The target is a UPF0231 family protein from Parashewanella: MDFEFRHSTFDDSIHAFFSMEHHALGRWFTEELSQQPDTISKIELVIEELQSGKRHEWKLIGRTLSLELHRDQALIVDNSLGIDCEEDLQEDMNLYDSELTATCGLEDFEQALMSFKSFVKN

The starting design is a 67-residue minibinder: DEEQARLHIELIRDAAQRYNRYAFRAARTSNPKRRRIFESHMAVYAERAQKSRNALIRALEAIARSQ

Modelled complex:
């Protein structure tokens, strides 16, 4: 999983760029985590609990994207995809792409999170 | 500073494209709850586009001063 973080010196913002199939992860780091960096320590604790088996899953609902963590994977899902409505089933199928969802191994997510944490402190 | 200008040109383009995609989705859905969510996304990307436009202006001013 390839990623890069960049800092804007003119507005002090942080932007994440992930490879094509993980584009929604870049969206999540940029749009959600960078706006609430205090969340990093909570996520670190959750990952530890998932790896030890004390927790089975965890979900963080953001403004536009949600993070779901499981023992073996991390999932990013655009918030528009979770609406319970039968008439929107065809739209939901058309919305499932790398722009609106991404998945990676839990260890790959942890590596990206630690890299982001280090980048923010730098 | 040219790298920063290029960064924000790309960020403006990306935010505008996302705004347009969610505007298109908002216009097509018959579900008012889903439409409201799409419109919320539009507001986020309008805000991000404006922030990057402002940063681009600052980057270009810095380049001009260094000339």

The binder lays two helices across a site of mixed character. At one end, its Gln4, Leu7 and Leu11 meet a patch of target strands and loop that includes Ser8, Phe10 and Phe17. The middle of the site is charged, with target Arg27, Glu31, Asp78 and Glu99. At the other end, the binder's second helix rests on target Ser80 and Ile83. All structures and outcomes here are computed, so each verdict reflects a predicted interface and not a measured affinity. Every design is compared with the working design, the best one so far.

The first design, Gln4→Glu + Arg48→Pro, is predicted to bind worse. Gln4 hydrogen-bonds to the backbone of target His7 and Thr9, while Arg48 lies against target Glu31. The mutant cannot be placed reliably, so its contacts are unknown. Either mutation could be responsible: glutamate lacks glutamine's hydrogen-bond donor, and proline tends to break a helix.

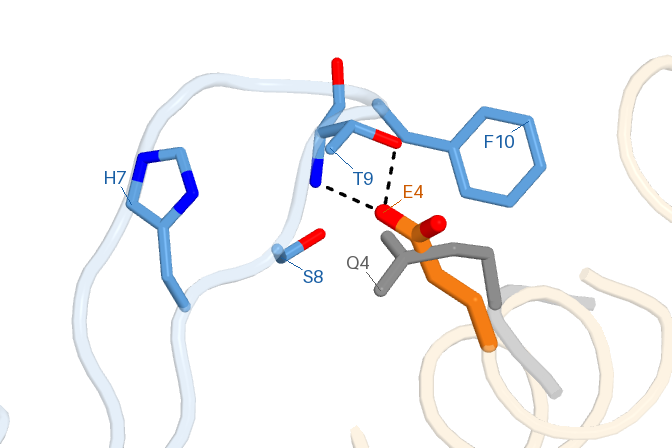
Gln4→Glu, with the old side chain in gray, the new one in orange, and target His7, Ser8, Thr9 and Phe10 in blue. Throughout, dashed lines are the polar contacts of just the one model drawn; the text counts only contacts that most of the models share.

Gln4→Arg + Arg18→Lys + Arg58→Glu is predicted to be very harmful. In the working design, Arg18 hydrogen-bonds to target His23 and forms a salt bridge with Glu99, and Arg58 bonds to the backbone of target Phe10. Changing both along with Gln4 puts several polar contacts at risk, and no dependable model of the complex emerges.

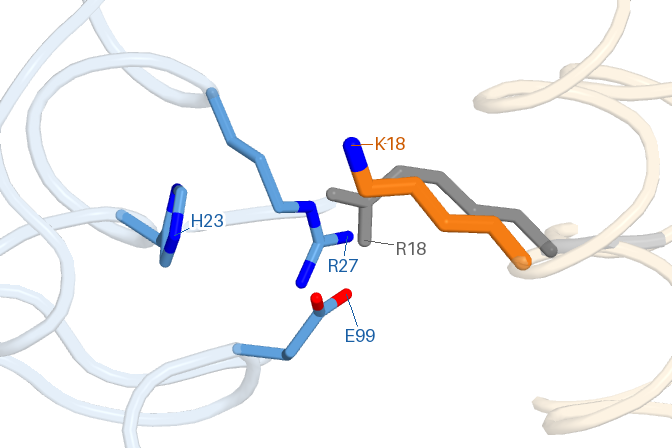
Arg18→Lys beside target His23, Arg27 and Glu99.

Gln4→Asn + Ile37→Met + Arg58→Lys is inferior by the score. These conservative mutations leave the binder's placement uncertain. Asparagine keeps the amide but may be too short to reach the target backbone, and methionine may fit less neatly where Ile37 meets target Ser80 and Ile83.

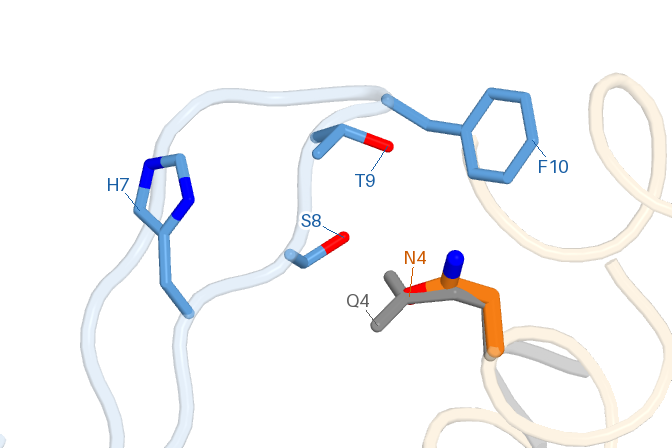
Gln4→Asn with target residues His7 through Phe10.

Leu7→Ile + Ile37→Val is predicted to weaken binding. Leu7 rests on target Arg6 and Phe17, and Ile37 on Ser80 and Ile83. Both replacements remain hydrophobic, which suggests that branching or reach matters, although there is no trustworthy structure to check.

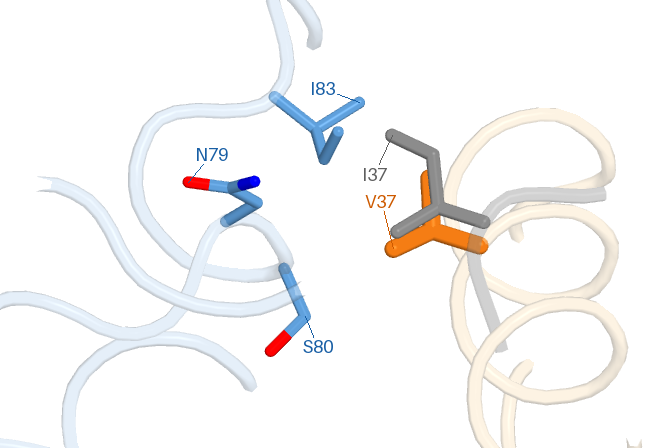
Ile37→Val near target Asn79, Ser80 and Ile83.

With Arg18→Tyr + Lys51→Glu, the design is predicted to bind worse. Tyrosine puts a rigid ring where arginine fits among target His23, Arg27 and Glu99, and glutamate brings a negative charge near target Asp11, which Lys51 only brushes. The new complex is too uncertain to distinguish these possible causes.

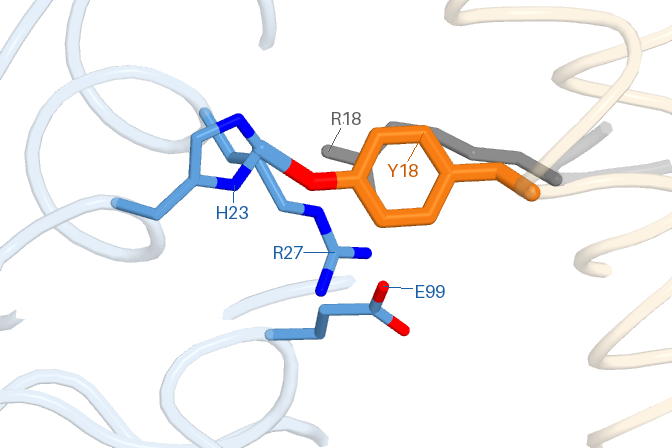
Arg18→Tyr with target His23, Arg27 and Glu99.

Arg18→Leu + Arg21→Tyr is predicted to strengthen binding greatly. Both arginines, on the first helix, form salt bridges with target Glu99, but Arg18 also sits close to the positive target Arg27. Leucine keeps the contact with Arg27 without the repulsion, and Tyr21 settles against target Leu100. Binder Tyr45 also gains a hydrogen bond to target Thr64. Nonpolar packing seems to suit this region better than the lost salt bridges, though neither mutation can be credited alone. This becomes the working design.

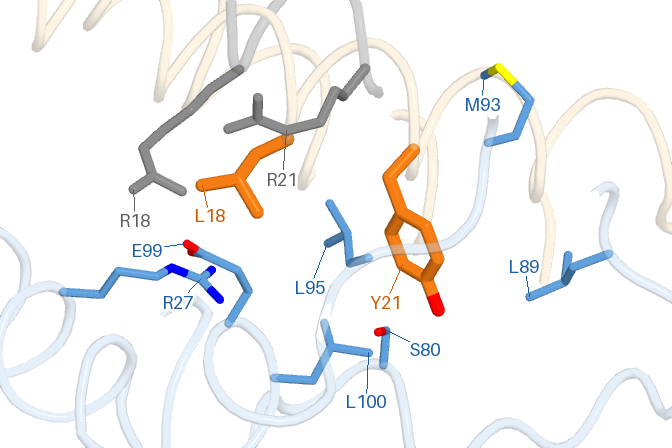
Arg18→Leu + Arg21→Tyr among target Arg27, Met93, Glu99 and Leu100.

Glu10→Arg + Phe24→Tyr is predicted to be harmless but no improvement, so it is not kept. Binder position 10 trades a salt bridge with target Arg6 for a like-charge encounter, while gaining contact with Phe17. Tyr24 loses the phenylalanine's contact with target Met93. The new packing may offset the losses, or these contacts may count for little.

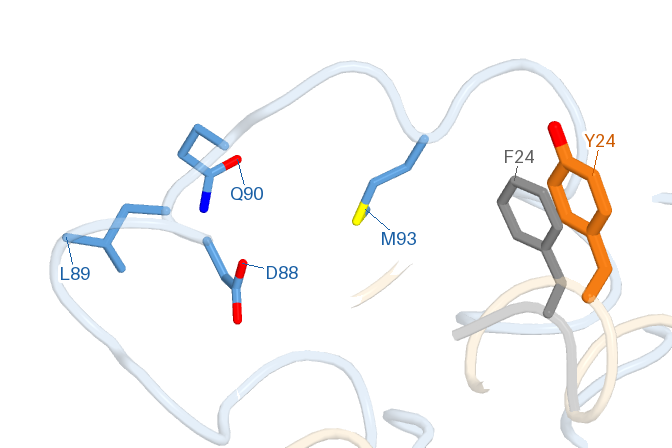
Phe24→Tyr near target Asp88, Leu89, Gln90 and Met93.

Arg28→Asn + Arg58→Met is about level by the score, and the working design stands. Neither residue at binder position 28 engages the target consistently. Met58 still lies against target Phe10 without arginine's hydrogen bond to its backbone, suggesting that this bond is dispensable.

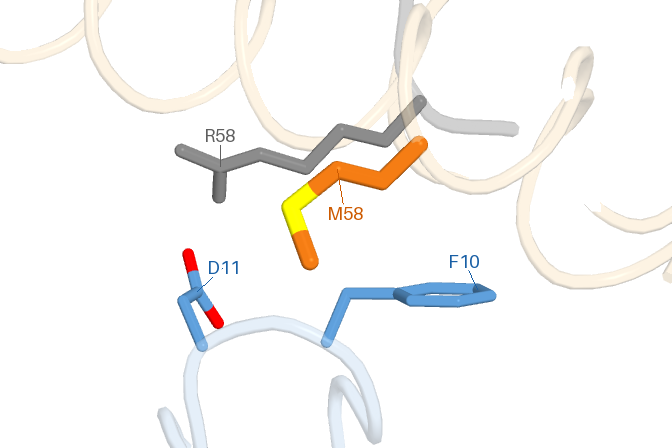
Arg58→Met beside target Phe10 and Asp11.

Leu18→Pro + Tyr21→Asn + Glu47→Lys is predicted to bind far worse. Pro18 only grazes target Arg27, Asn21 no longer reaches Leu100, and Lys47 loses a faint contact with Arg63. Proline may also distort the first helix. New salt bridges form elsewhere, but apparently cannot replace the central packing.

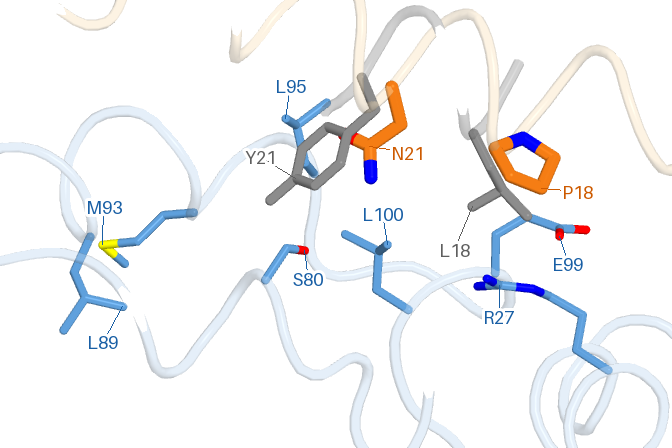
Leu18→Pro + Tyr21→Asn among target Arg27, Met93, Glu99 and Leu100.

Asp1→Asn + Glu10→Leu + Leu18→Ala is far inferior by the score. Asp1 has little contact to lose, and Leu10 exchanges the salt bridge to target Arg6 for packing against Phe17. Ala18 loses touch with target Arg27, and the binder shifts. Since an earlier design gives up the same salt bridge at no net cost, the shortened side chain at 18 is the likelier cause.

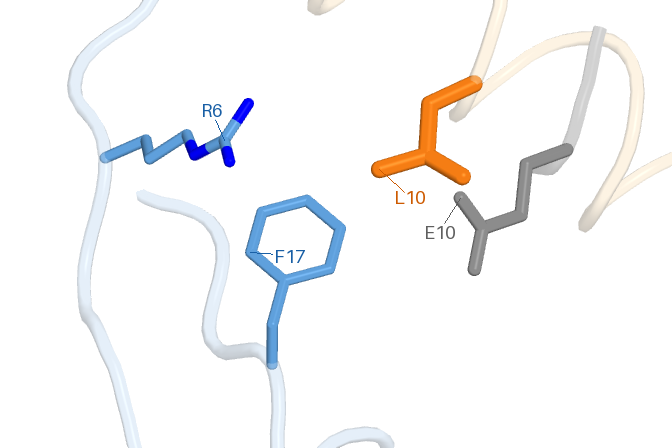
Glu10→Leu with target Arg6 and Phe17.

Leu7→Arg + Ala55→Gly is predicted to weaken binding sharply. Leu7 nestles among target Arg6, Ser8 and Phe17, where an arginine would bring like charges together. Ala55 hardly meets the target, but glycine could loosen the second helix. Both explanations are inferences, as the mutant has no reliable bound arrangement.

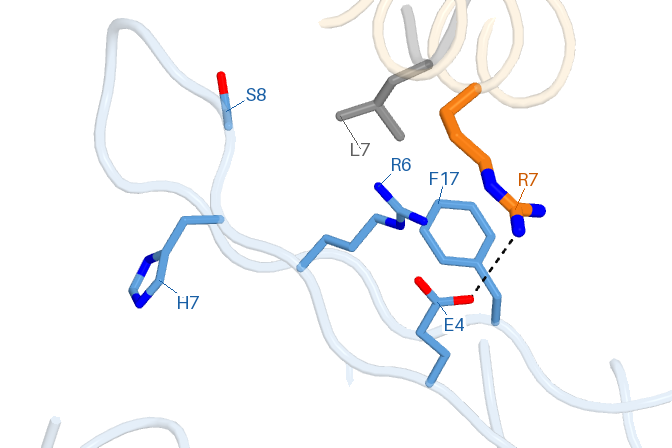
Leu7→Arg near target Arg6, Ser8 and Phe17.

Val44→Met + Arg58→His is predicted to be helpful. His58 stays against target Phe10 without the backbone hydrogen bond, while Met44 makes less contact with target Arg63 and Thr64 than valine does. These local changes do not explain the gain. It may come from a shift of the whole binder, which loses some contacts but brings its Gln17 against target Tyr96 and Glu99. Both mutations are carried forward.

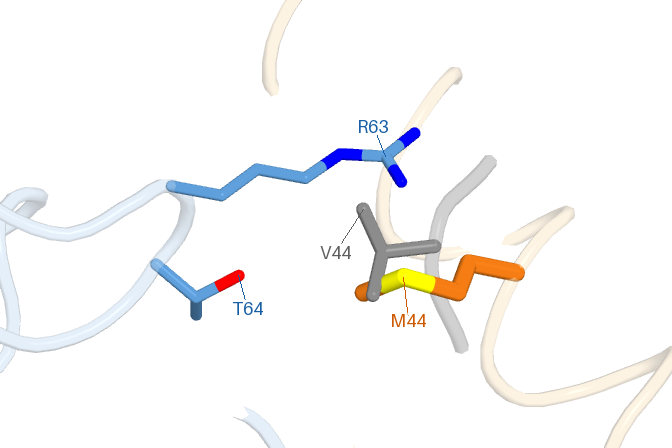
Val44→Met beside target Arg63 and Thr64.

Arg35→Lys + Met44→Phe is predicted to be strongly harmful. Binder position 35 has no lasting target contact before or after. Phe44 gains packing against target Glu31 and Arg63, yet on the other helix Gln17 loses its packing with target Glu99, and Tyr21 with Ser80. The rigid ring may gain its contacts at the expense of the wider fit.

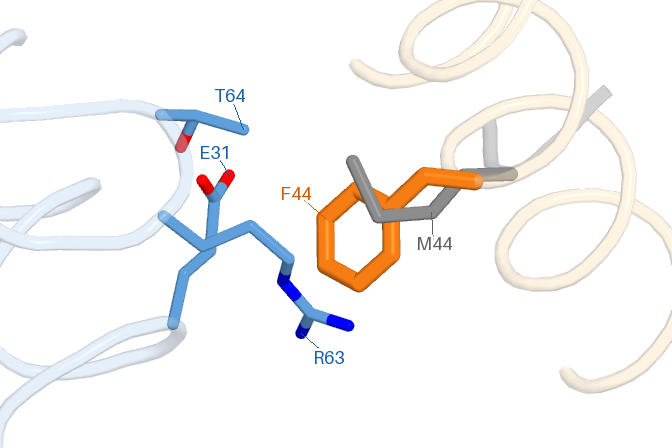
Met44→Phe with target Glu31, Arg63 and Thr64.

The design with Gln4→Tyr + Asn54→Leu is predicted to bind much worse. Gln4 hydrogen-bonds to the target's His7 backbone and to both the backbone and side chain of Thr9, while Asn54 touches target Phe10. No convincing complex is found. A bulky tyrosine is unlikely to reproduce the amide's bonds, which fits the poor showing of the other designs that replace Gln4.

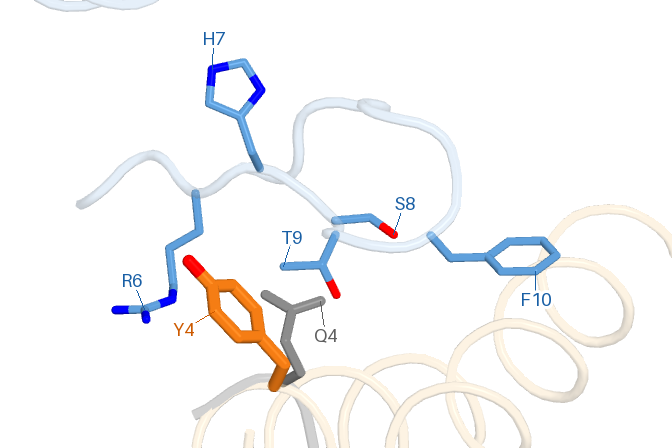
Gln4→Tyr with target residues Arg6 through Phe10.

Phe24→Val + Arg34→Ala + His41→Gln is superior by the score. Val24 keeps contact with target Met93 but releases Leu89 and Asp92, and Ala34 gives up packing with target Ile83 and a salt bridge to Asp84. Gln41 hydrogen-bonds to target Thr64, which the histidine only skims. The smaller side chains may let their neighbours settle in: binder Arg25 now meets target Leu89, Arg28 pairs with Asp92, and Thr29 bonds to Asp84. All three mutations enter the working design, with their individual shares unknown.

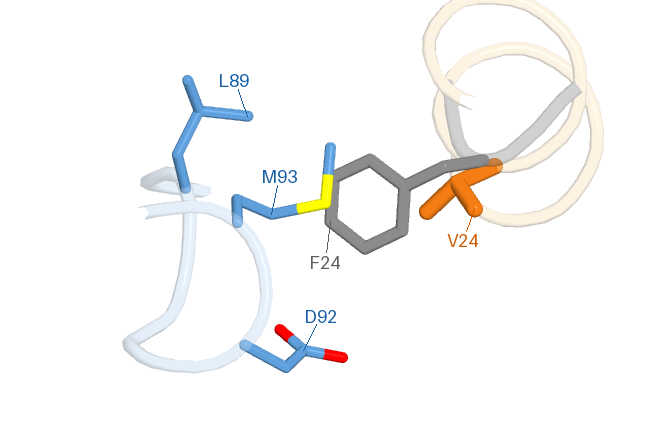
Phe24→Val near target Leu89, Asp92 and Met93.

Arg25→Leu + Ser30→Arg is predicted to leave binding about unchanged and is not adopted. Arg25 hydrogen-bonds to the backbone of target Ser80 and Ile83 and lies along Leu89 and Met93. Leucine retains only the Met93 contact, hinting that nonpolar bulk does much of the job. In the binder's loop, position 30 merely swaps a glancing contact with target Asp84 for one with Glu86.

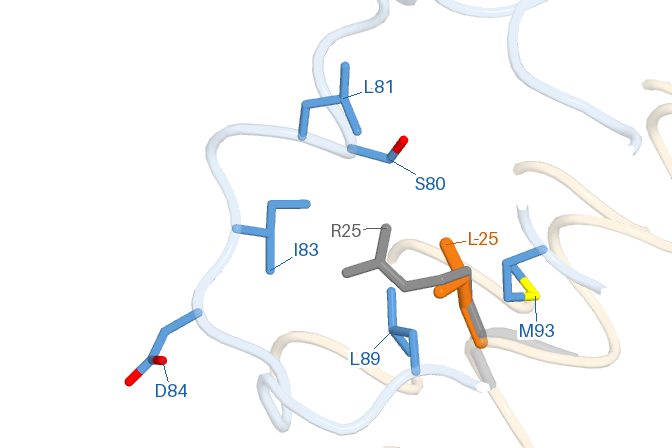
Arg25→Leu among target Ser80, Ile83, Leu89 and Met93.

Ala34→Val + Arg48→Lys is predicted to be harmless, with no gain to carry forward. Val34 picks up target Ile83 as binder Ile37 lets go of it. Lys48 loses arginine's salt bridge with target Glu31, so that bridge appears not to be essential here.

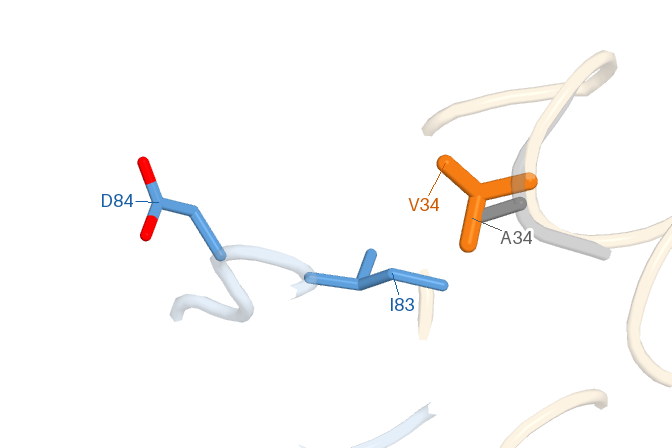
Ala34→Val beside target Ile83 and Asp84.

Leu7→Phe + Arg48→Asp is predicted to weaken binding greatly. Phe7 keeps leucine's contacts and adds target His7 and His15, but binder Gln4 loses its packing against target Ser8, perhaps through crowding. Asp48 loses contact with target Glu31 and, unlike lysine, could repel it.

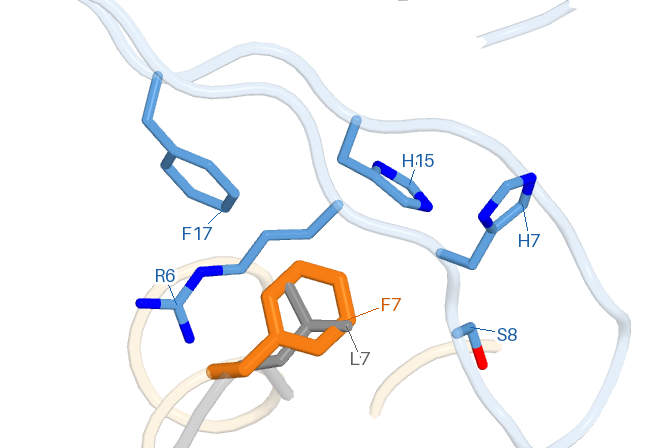
Leu7→Phe among target Arg6, His7, Ser8, His15 and Phe17.

Glu10→Gln + Arg25→Ser is inferior by the score. Gln10 preserves the contact with target Phe17, but Ser25 holds none of arginine's contacts, not even the one with target Met93 that leucine keeps. Binder Gln17 and Tyr21 also lose some packing. Position 25 therefore seems to need enough length to reach the target's hydrophobic residues.

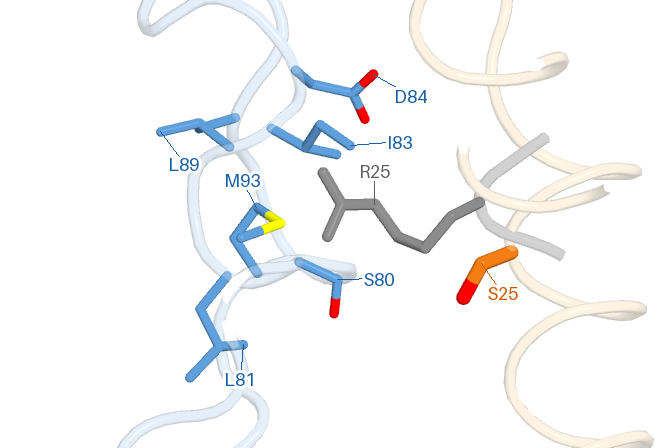
Arg25→Ser among target Ser80, Ile83, Leu89 and Met93.

The best design overall carries Arg18→Leu + Arg21→Tyr + Phe24→Val + Arg34→Ala + His41→Gln + Val44→Met + Arg58→His. Its interface is modelled with confidence, and it is predicted to bind far better than the starting design.

Its sequence is: DEEQARLHIELIRDAAQLYNYYAVRAARTSNPKARRIFESQMAMYAERAQKSRNALIHALEAIARSQ

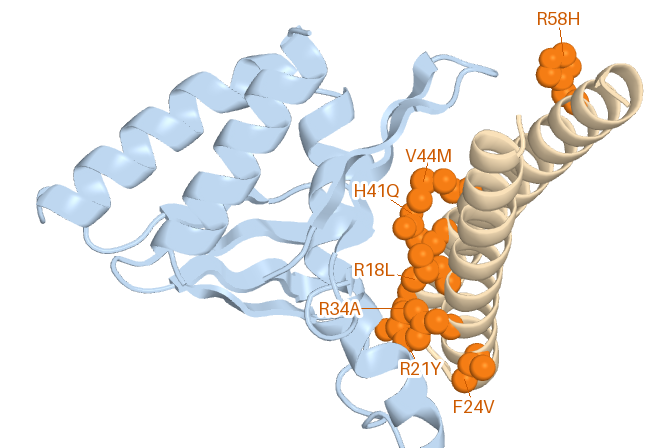
The final complex, with the target in pale blue, the binder in pale orange, and side chains that differ from the start as orange spheres.

Because the mutations come in groups, the lessons for single positions are inferences. At the target's strands, the predictions favor glutamine at binder position 4 to bond with the backbone of His7 and Thr9, and leucine at 7 to fit against Arg6 and Phe17. Binder position 58 covers target Phe10 and needs no positive charge to do so.

In the middle, they favor uncharged packing, with Leu18 against target Arg27 and Tyr21 among target Ser80, Met93, Tyr96 and Leu100. Binder Tyr22, Gln41 and Tyr45 supply hydrogen bonds alongside. Toward the binder's loop, small residues at 24 and 34 do well together with a longer one at 25, either arginine or leucine, that reaches target Met93.

The predictions disfavor designs that put proline in a helix, replace Gln4 or Leu7, or cut positions 18, 21 or 25 down to small side chains. They also caution against a positive charge at 18, a negative one at 48, and phenylalanine at 7 or 44, where extra local contact comes with lost packing elsewhere.